A phenylalanine on a helix near the C-terminus sits in the middle of this site on the lysozyme inhibitor LprI family protein from Agrobacterium cavarae. Around it lie a neighbouring helix and the chain's short tail. The binder is a 124-residue nanobody. All structures and binding effects described here are computed, and none has been measured.

Target: MQFRKHALALFIVCASYSHGSPVGAASFDCSKADLAADEKTICENRALNDQDVKMATTFDILTQLMAMGSRDALKTEQSEWLKRRQTCEADVACLTKAYDERMVKLGEAFQSINRPL

Starting nanobody: QVQLVESGGGLVQAGGSLRLSCAASRRTSSILIMAWFRQAPGKEREFVAKILWIVGLTTYGDSVKGRFTISRDKGKNTVYLQMDSLKPEDTAVYYCAALVPTRIRGGSEIIIYWGQGTQVTVSS

The predicted pose of the binder on its target:
């Protein structure tokens, strides 16, 4: 539910904010009108949404922990993975596998930072 | 400041099991990693296991993989180390560590807090 809507005042549904409204994925904004097919599917599927939140949270924390060179490589890998996820379109099994595989790679990155703590 | 208190160490026969606990003395949502390290007499400190606090992702040192399991209880601010199939080579003081970001002058630094350690002795 939106808090600050002022566009189209006559057509504003503004609405009350509903408890438990979906917030969508963490790596992109599910409230956008122009979601790609993979994004729409993730927003509509609770399990995929949860996988996206876990993945994005893990990625964000790892970028905070890594040195600049490793951080840049991780960001590049993230961008490449997102393009591959997009090719799944609305196929839930493809999307699930994409997230599972990305979490393996993020786990490998997490392993690599254990030494110079 | 975060204070870490380890418990659960002791004497156990080879092949046995122990479970270590490490409680953070203050609640914080900012812990990034909790970890276990160990140091045997005359040796350098060795990484044992770590867990990415919020999401639960874990990694292990090669010498303990498959035998030890790290887990956490976020409500108690506590990390655990389940140690199975113990060997005399696992004899060491086990230290808990917490990796916490801080804010200093518009940037973030990472601080590592260490516990005082708990002794594990595995007899042959």
């Amino acid at each position: 539910m939106q808090f600050r809507k002022h566009a189209l005042a006559l057509f504003i549904v503004c609405a009350s904010y509903s408890h438990g409204s979906p917030v969508g994925a963490a790596s992109f904004d599910c409230s956008k009108a122009d979601l790609a097919a993979d994004e729409k599917t993730i927003c509509e599927n609770r399990a995929l949404n949860d996988q996206d939140v876990k993945m994005a949270t893990t990625f964000d924390i790892l970028t905070q922990l890594m040195a600049m060179g490793s951080r840049d490589a991780l960001k590049t890998e993230q961008s490449e993975w997102l393009k591959r996820r997009q090719t799944c379109e609305a196929d839930v099994a493809c999307l699930t596998k994409a997230y599972d595989e990305r979490m393996v790679k993020l786990g490998e990155a997490f392993q690599s930072i254990n030494r110079p703590l | 400041q975060v204070q870490l208190v380890e418990s659960g160490g002791g004497l156990v026969q080879a092949g046995g099991s122990l479970r270590l606990s490490c409680a953070a003395s203050r609640r914080t949502s900012s812990i990034l990693i909790m970890a276990w390290f160990r140091q045997a007499p005359g040796k350098e400190r060795e990484f044992v296991a770590k867990i990415l606090w919020i999401v639960g992702l874990t990694t292990y040192g090669d010498s303990v993989k498959g035998r030890f399991t790290i887990s956490r209880d976020k409500g108690k601010n506590t990390v655990y180390l389940q140690m199975d199939s113990l060997k005399p080579e696992d004899t060491a003081v086990y230290y808990c560590a917490a990796l916490v970001p801080t804010r200093i002058r518009g940037g973030s630094e990472i601080i590592i807090y260490w516990g005082q350690g708990t002794q594990v002795t595995v007899s042959s």

Numbering runs sequentially along each chain, not by an antibody scheme. At the start, that phenylalanine, target F110, meets binder I33 from CDR1 and K50, L52, L57 and T59 from CDR2. The target's last residue, L117, rests against binder F37 in the framework and I112 in CDR3. Each variant is built on the current lead, the best design so far, which is initially the starting nanobody.

## Variant 1: positions 57 and 112

L57->S/I112->M, applied to this binder, yields a far looser predicted binder of the target. Binder L57 lies against target G107 and F110, and binder I112 against target L117, but the variant has no reliable pose. Serine probably gives up useful hydrophobic cover, though the methionine may share the blame.

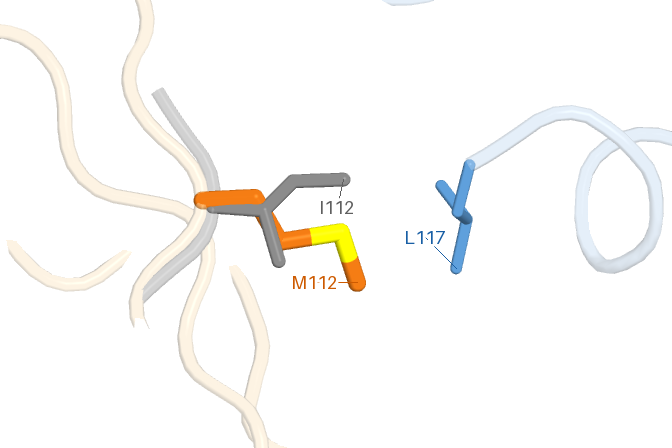
I112->M beside target L117, overlaid on the earlier pose, with the old side chain gray, the new one orange and the target blue. These views use one predicted model apiece and draw its polar contacts as dashes; the text counts only contacts that most of the models share.

## Variant 2: positions 50 and 51

Grafting K50->V/I51->L onto the current lead greatly loosens its modelled grip. In CDR2, K50 leans on target F110 and hydrogen-bonds to its backbone, while I51 only grazes it. The variant cannot be placed with confidence. Valine's side chain cannot donate that bond, which makes it the likelier culprit.

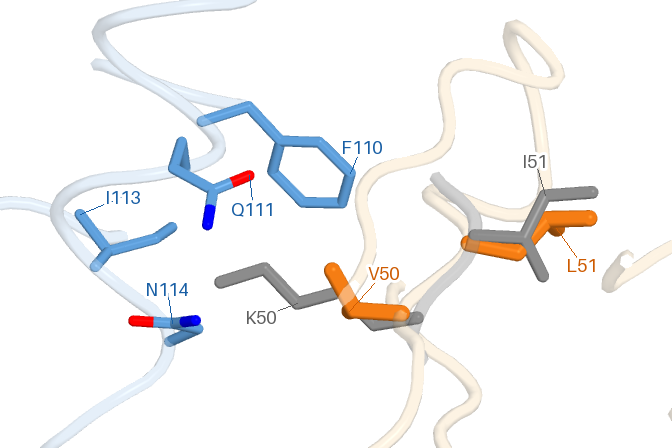
K50->V/I51->L on the earlier pose, near target F110, Q111, I113 and N114.

## Variant 3: positions 52 and 110

Set against the current lead, L52->P/I110->L is predicted to be far worse. Binder L52 spans target T58, I61 and F110, whereas the binder's own I110, in CDR3, merely brushes target L65. No dependable complex emerges. Proline may both shorten the reach and distort the CDR2 backbone.

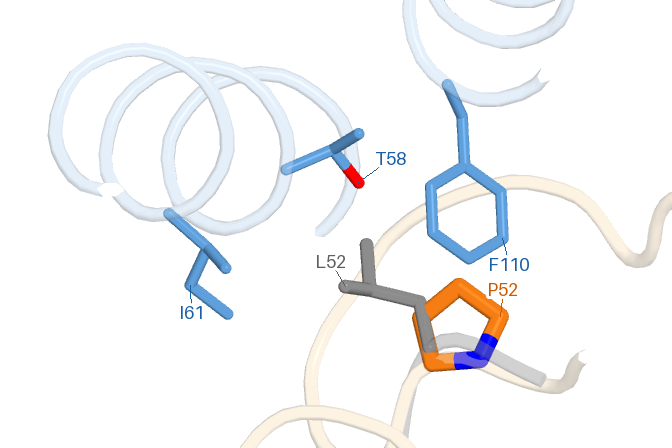
L52->P on the earlier pose, among target T58, I61 and F110.

## Variant 4: positions 50 and 55

I read K50->Y/V55->Q as a large loss for predicted binding. It replaces the lysine bonded to target F110 and the CDR2 valine that sits against target K54 and T57, leaving the pose unresolved. A rigid ring may substitute poorly for lysine's flexible amine, and glutamine adds polarity to a packing contact.

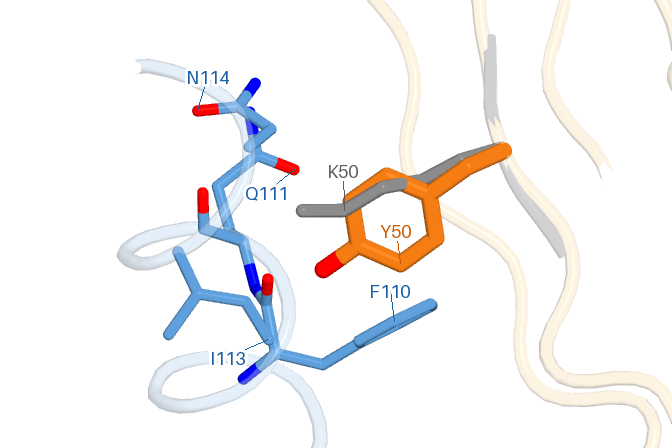
K50->Y on the earlier pose, near target F110, Q111, I113 and N114.

## Variant 5: positions 32 and 57

Binding after L32->I/L57->F is improved, as modelled. Binder F57 keeps leucine's contacts with target G107 and F110 and adds T58, M103 and L106, so the broader ring appears to bridge both helices. In CDR1, I32 settles against target L65, where L32 only skimmed I61 and L65. Neither swap is tested alone.

The surroundings shift too. Binder K50 trades its backbone hydrogen bond from target F110 to R115, framework F37 and F47 pick up target P116, and binder L52 lets go of target T58 and I61. This variant becomes the current lead.

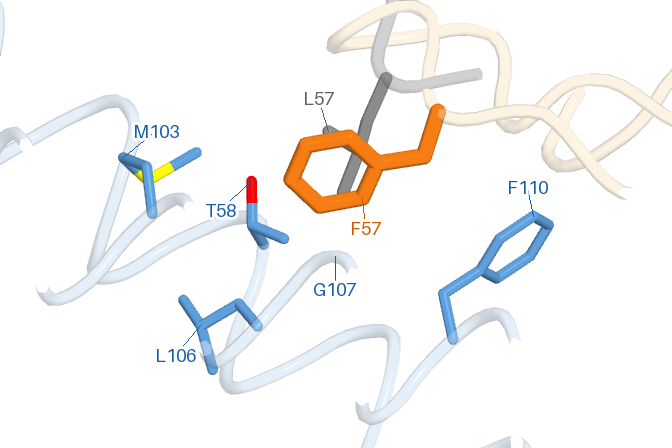
L57->F among target T58, M103, L106, G107 and F110.

## Variant 6: positions 33 and 52

I33->P/L52->P, applied to the new lead, yields a much weaker binder in the prediction. Both original side chains press on target F110, and no trustworthy pose remains. Two prolines plausibly bend the backbone that presents them to the ring.

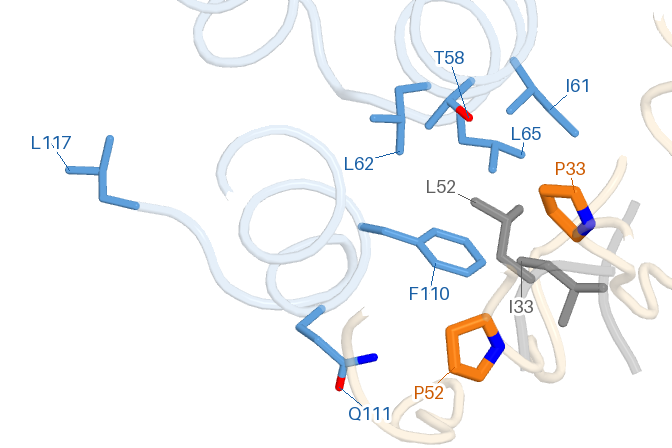
I33->P/L52->P with target residues including I61, L65, F110 and L117.

## Variant 7: positions 50 and 59

Grafting K50->V/T59->M onto the current lead sharply loosens its predicted grip. Binder K50 now bonds to the backbone of target R115 and P116, while binder T59 hardly reaches target F110 and Q111. The variant finds no convincing placement. This second loss involving valine suggests that the lysine's hydrogen bonds matter.

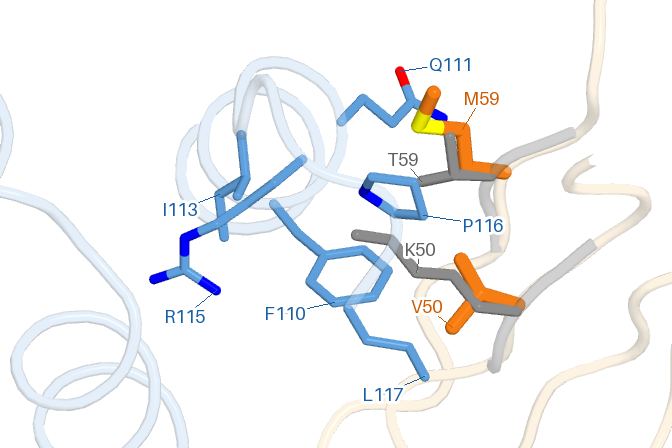
K50->V/T59->M on the earlier pose, with target residues including F110, Q111, R115 and P116.

## Variant 8: positions 55 and 57

Compared with the current lead, V55->I/F57->I computes as far worse. Binder V55 meets target K54 and M103, next to the patch under binder F57. The new contacts are uncertain, but hydrophobicity alone seems insufficient: a branched isoleucine may not cover what a flat ring does.

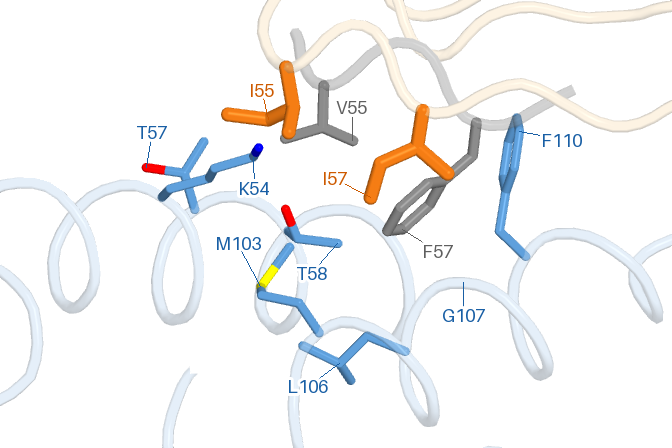
V55->I/F57->I with target residues including K54, M103, L106 and F110.

## Variant 9: positions 99 and 112

The way I see it, L99->F/I112->D is a heavy loss for modelled binding. Both CDR3 residues originally touch target L117. F99 still does, but D112 holds no steady contact. Binder K50 also loses its bonds to target R115 and P116, and the backbone of binder T58 loses its bond to target Q111. Aspartate probably suits neither the terminal leucine's side chain nor its carboxylate.

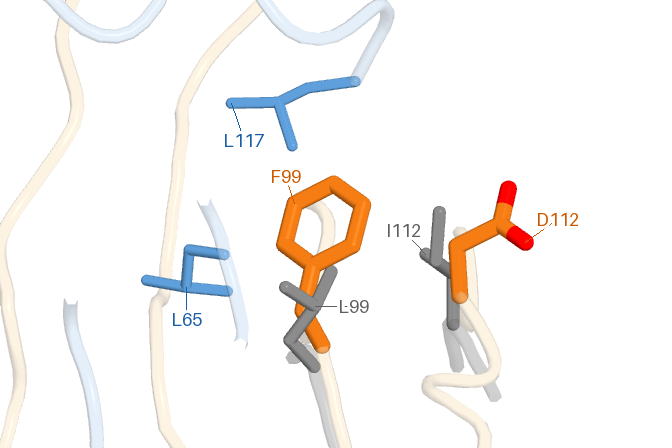
L99->F/I112->D beside target L65 and L117.

## Variant 10: positions 33 and 54

Expected binding after I33->W/I54->N is greatly reduced. Binder I33 contacts target F110, and I54 in CDR2 contacts target T57. Tryptophan may crowd the central ring while asparagine offers less nonpolar surface, though without a credible pose both ideas are guesses.

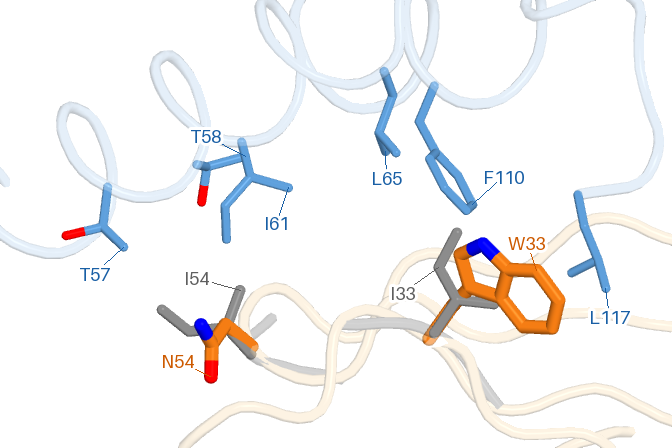
I33->W/I54->N on the earlier pose, with target residues including T57, I61, L65 and F110.

## Variant 11: positions 52 and 57

L52->M/F57->Y, applied to the current lead, yields a far looser modelled binder. Both original residues touch target F110, and the variant has no well-defined pose. Tyrosine's hydroxyl may be hard to accommodate near target M103 and L106, but the methionine's effect cannot be separated out.

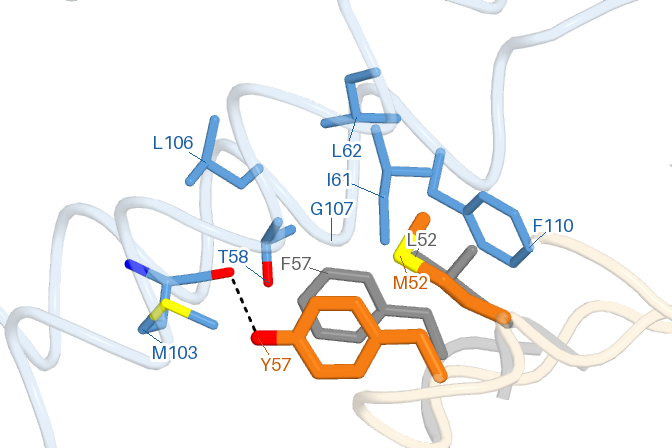
L52->M/F57->Y with target residues including T58, M103, L106 and F110.

## Variant 12: positions 33 and 55

Grafting I33->V/V55->L onto the current lead severely weakens its computed grip. One swap trims the side chain facing target F110, and the other lengthens the one facing target K54 and M103. That such mild changes leave the placement in doubt suggests a close fit at one or both positions.

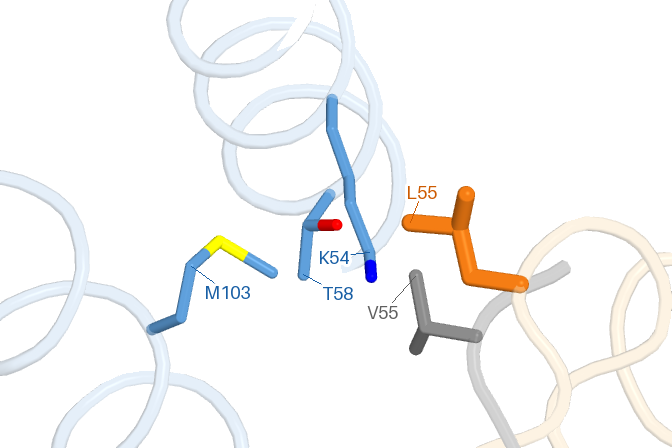
V55->L beside target K54, T58 and M103.

## Variant 13: positions 33 and 52

Against the current lead, I33->L/L52->V comes out far worse in the prediction. Binder residue 33 shifts from target F110 to L117, while binder V52 keeps F110 and adds target I61. Binder T59 gains a hydrogen bond to target Q111, but binder F57 loses target M103. The new contacts apparently do not make up for disturbed central packing.

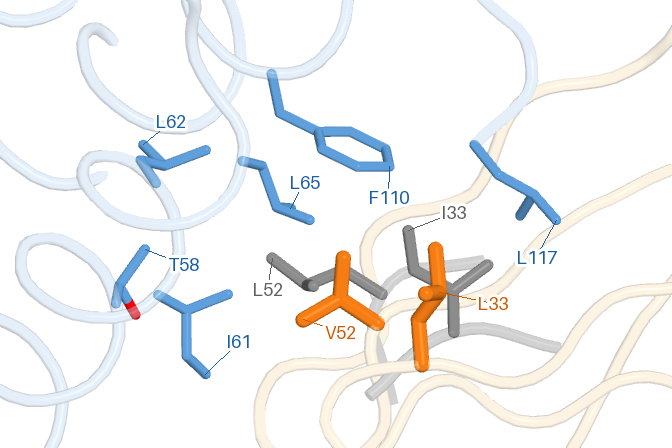
I33->L/L52->V with target residues including I61, F110 and L117.

## Variant 14: positions 52 and 57

I count L52->F/F57->V as a major loss for predicted binding. The binder's ring effectively moves from 57, where it spans both helices, to 52, where leucine touches target F110. No reliable pose results, which suggests the two positions cannot trade roles.

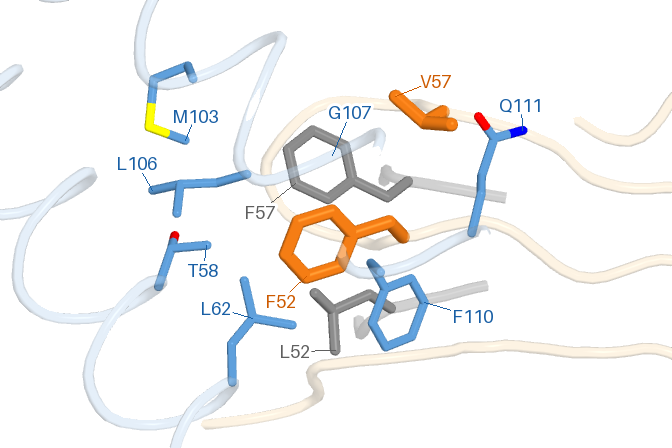
L52->F/F57->V with target residues including T58, M103, L106 and F110.

## Variant 15: positions 33 and 51

Modelled binding after I33->Y/I51->K is much reduced. Binder Y33 keeps target F110 and adds L65, and K51, like the isoleucine, scarcely meets that ring. Binder K50 redirects its backbone bonds from target R115 and P116 to F110 and I113. Binder F47 loses target P116, while binder T59 gains target Q111. A weaker hold on the tail may explain the loss, as may the added charge at 51.

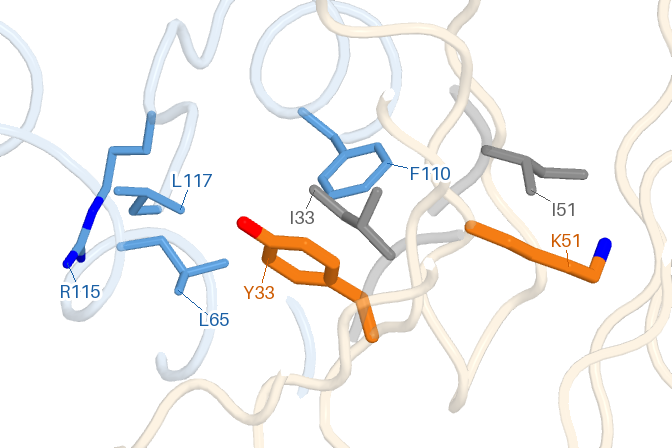
I33->Y/I51->K with target L65, F110, R115 and L117.

## Variant 16: positions 99 and 110

L99->K/I110->F, applied to the current lead, yields a tighter predicted binder. Binder K99 retains the packing against target L117, adds target L65 and hydrogen-bonds to the L117 backbone. Lysine seems well matched here, with a hydrocarbon stem for the leucines and an amine for the chain's end.

Binder F110 lies against target Q64 and L65, where isoleucine only grazed L65, and binder I33 gains target L117. Either swap could carry the benefit, and both pass into the new current lead.

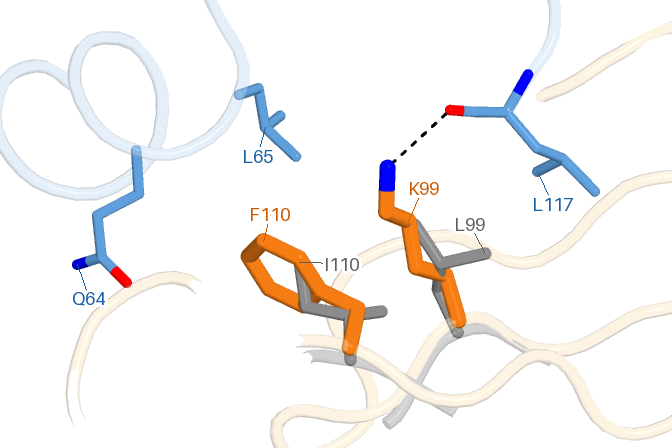
L99->K/I110->F beside target Q64, L65 and L117.

## Variant 17: positions 52 and 112

Grafting L52->M/I112->W onto that lead greatly loosens its expected grip. Binder M52 adds target T58 and I61 to its F110 contact, and binder T59 gains target Q111. However, binder residue 112 moves from target L117 to P116, binder I33 loses L117, and binder K50 loses its bonds to target R115 and P116. The bulky indole may be displacing the tail.

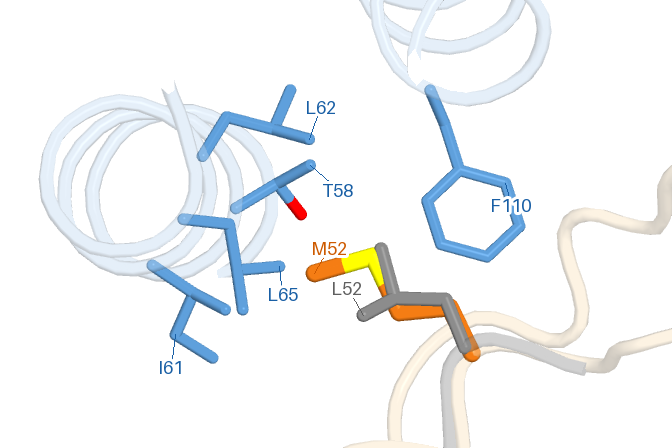
L52->M among target T58, I61, L62, L65 and F110.

## Variant 18: positions 54 and 55

Relative to the current lead, I54->M/V55->G is predicted to be worse. Binder M54 keeps target T57 but drops I61. Binder G55 only brushes target K54 and T58, whereas valine rested on K54 and M103. Thinner packing at this edge probably accounts for the loss.

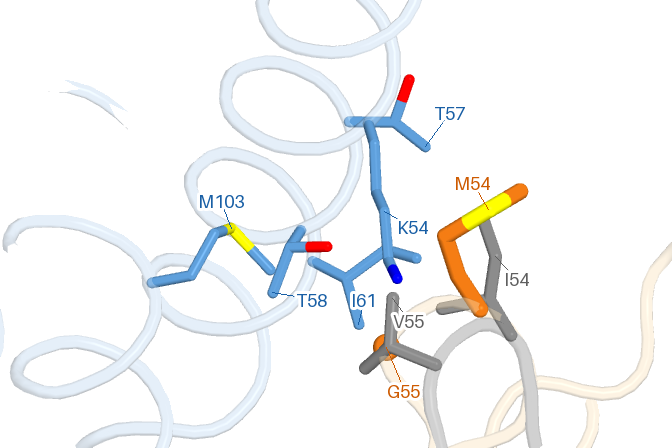
I54->M/V55->G with target K54, T57, T58, I61 and M103.

## The resulting design

The best design is variant 16, which carries L32->I/L57->F/L99->K/I110->F. It is predicted to bind far better than the start, with a confidently modelled interface.

Final nanobody: QVQLVESGGGLVQAGGSLRLSCAASRRTSSIIIMAWFRQAPGKEREFVAKILWIVGFTTYGDSVKGRFTISRDKGKNTVYLQMDSLKPEDTAVYYCAAKVPTRIRGGSEFIIYWGQGTQVTVSS

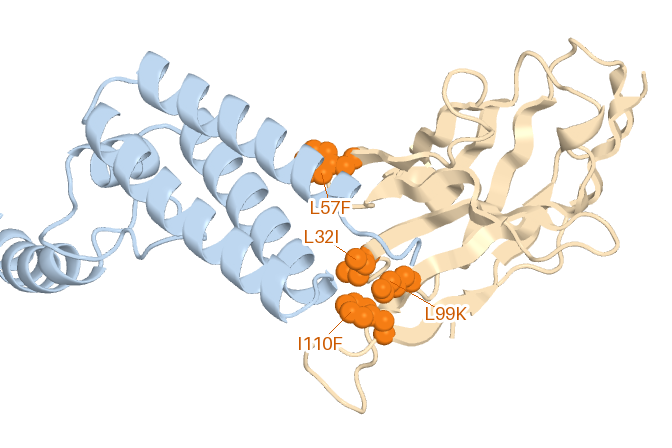
The final complex, with the target pale blue, the binder pale orange and side chains that differ from the start as orange spheres.

## What this target wants

The predictions favor close hydrophobic packing around target F110, supplied by binder I33 and L52 and by a phenylalanine at 57 that reaches across both helices. Binder I54 and V55 cover the edge near target K54, T57 and I61, while binder I32 and F110 cover target L65.

At the target's tail, they favor hydrogen-bond donors amid nonpolar side chains. Binder K50 bonds to the backbone of target R115 and P116, and binder K99 to that of L117. Binder F37, F47, I112 and W114 pack around the last two target residues.

They disfavor replacing binder K50, I33 or L52, even conservatively at the latter two. The same goes for serine, valine, isoleucine or tyrosine at 57, aspartate or tryptophan at 112, and changes of size at 55. Every variant pairs two swaps, so these preferences are inferred from combinations. Extra contacts on the helices are not enough by themselves: variants that gain them while giving up K50's bonds to the tail's end are predicted to bind far worse.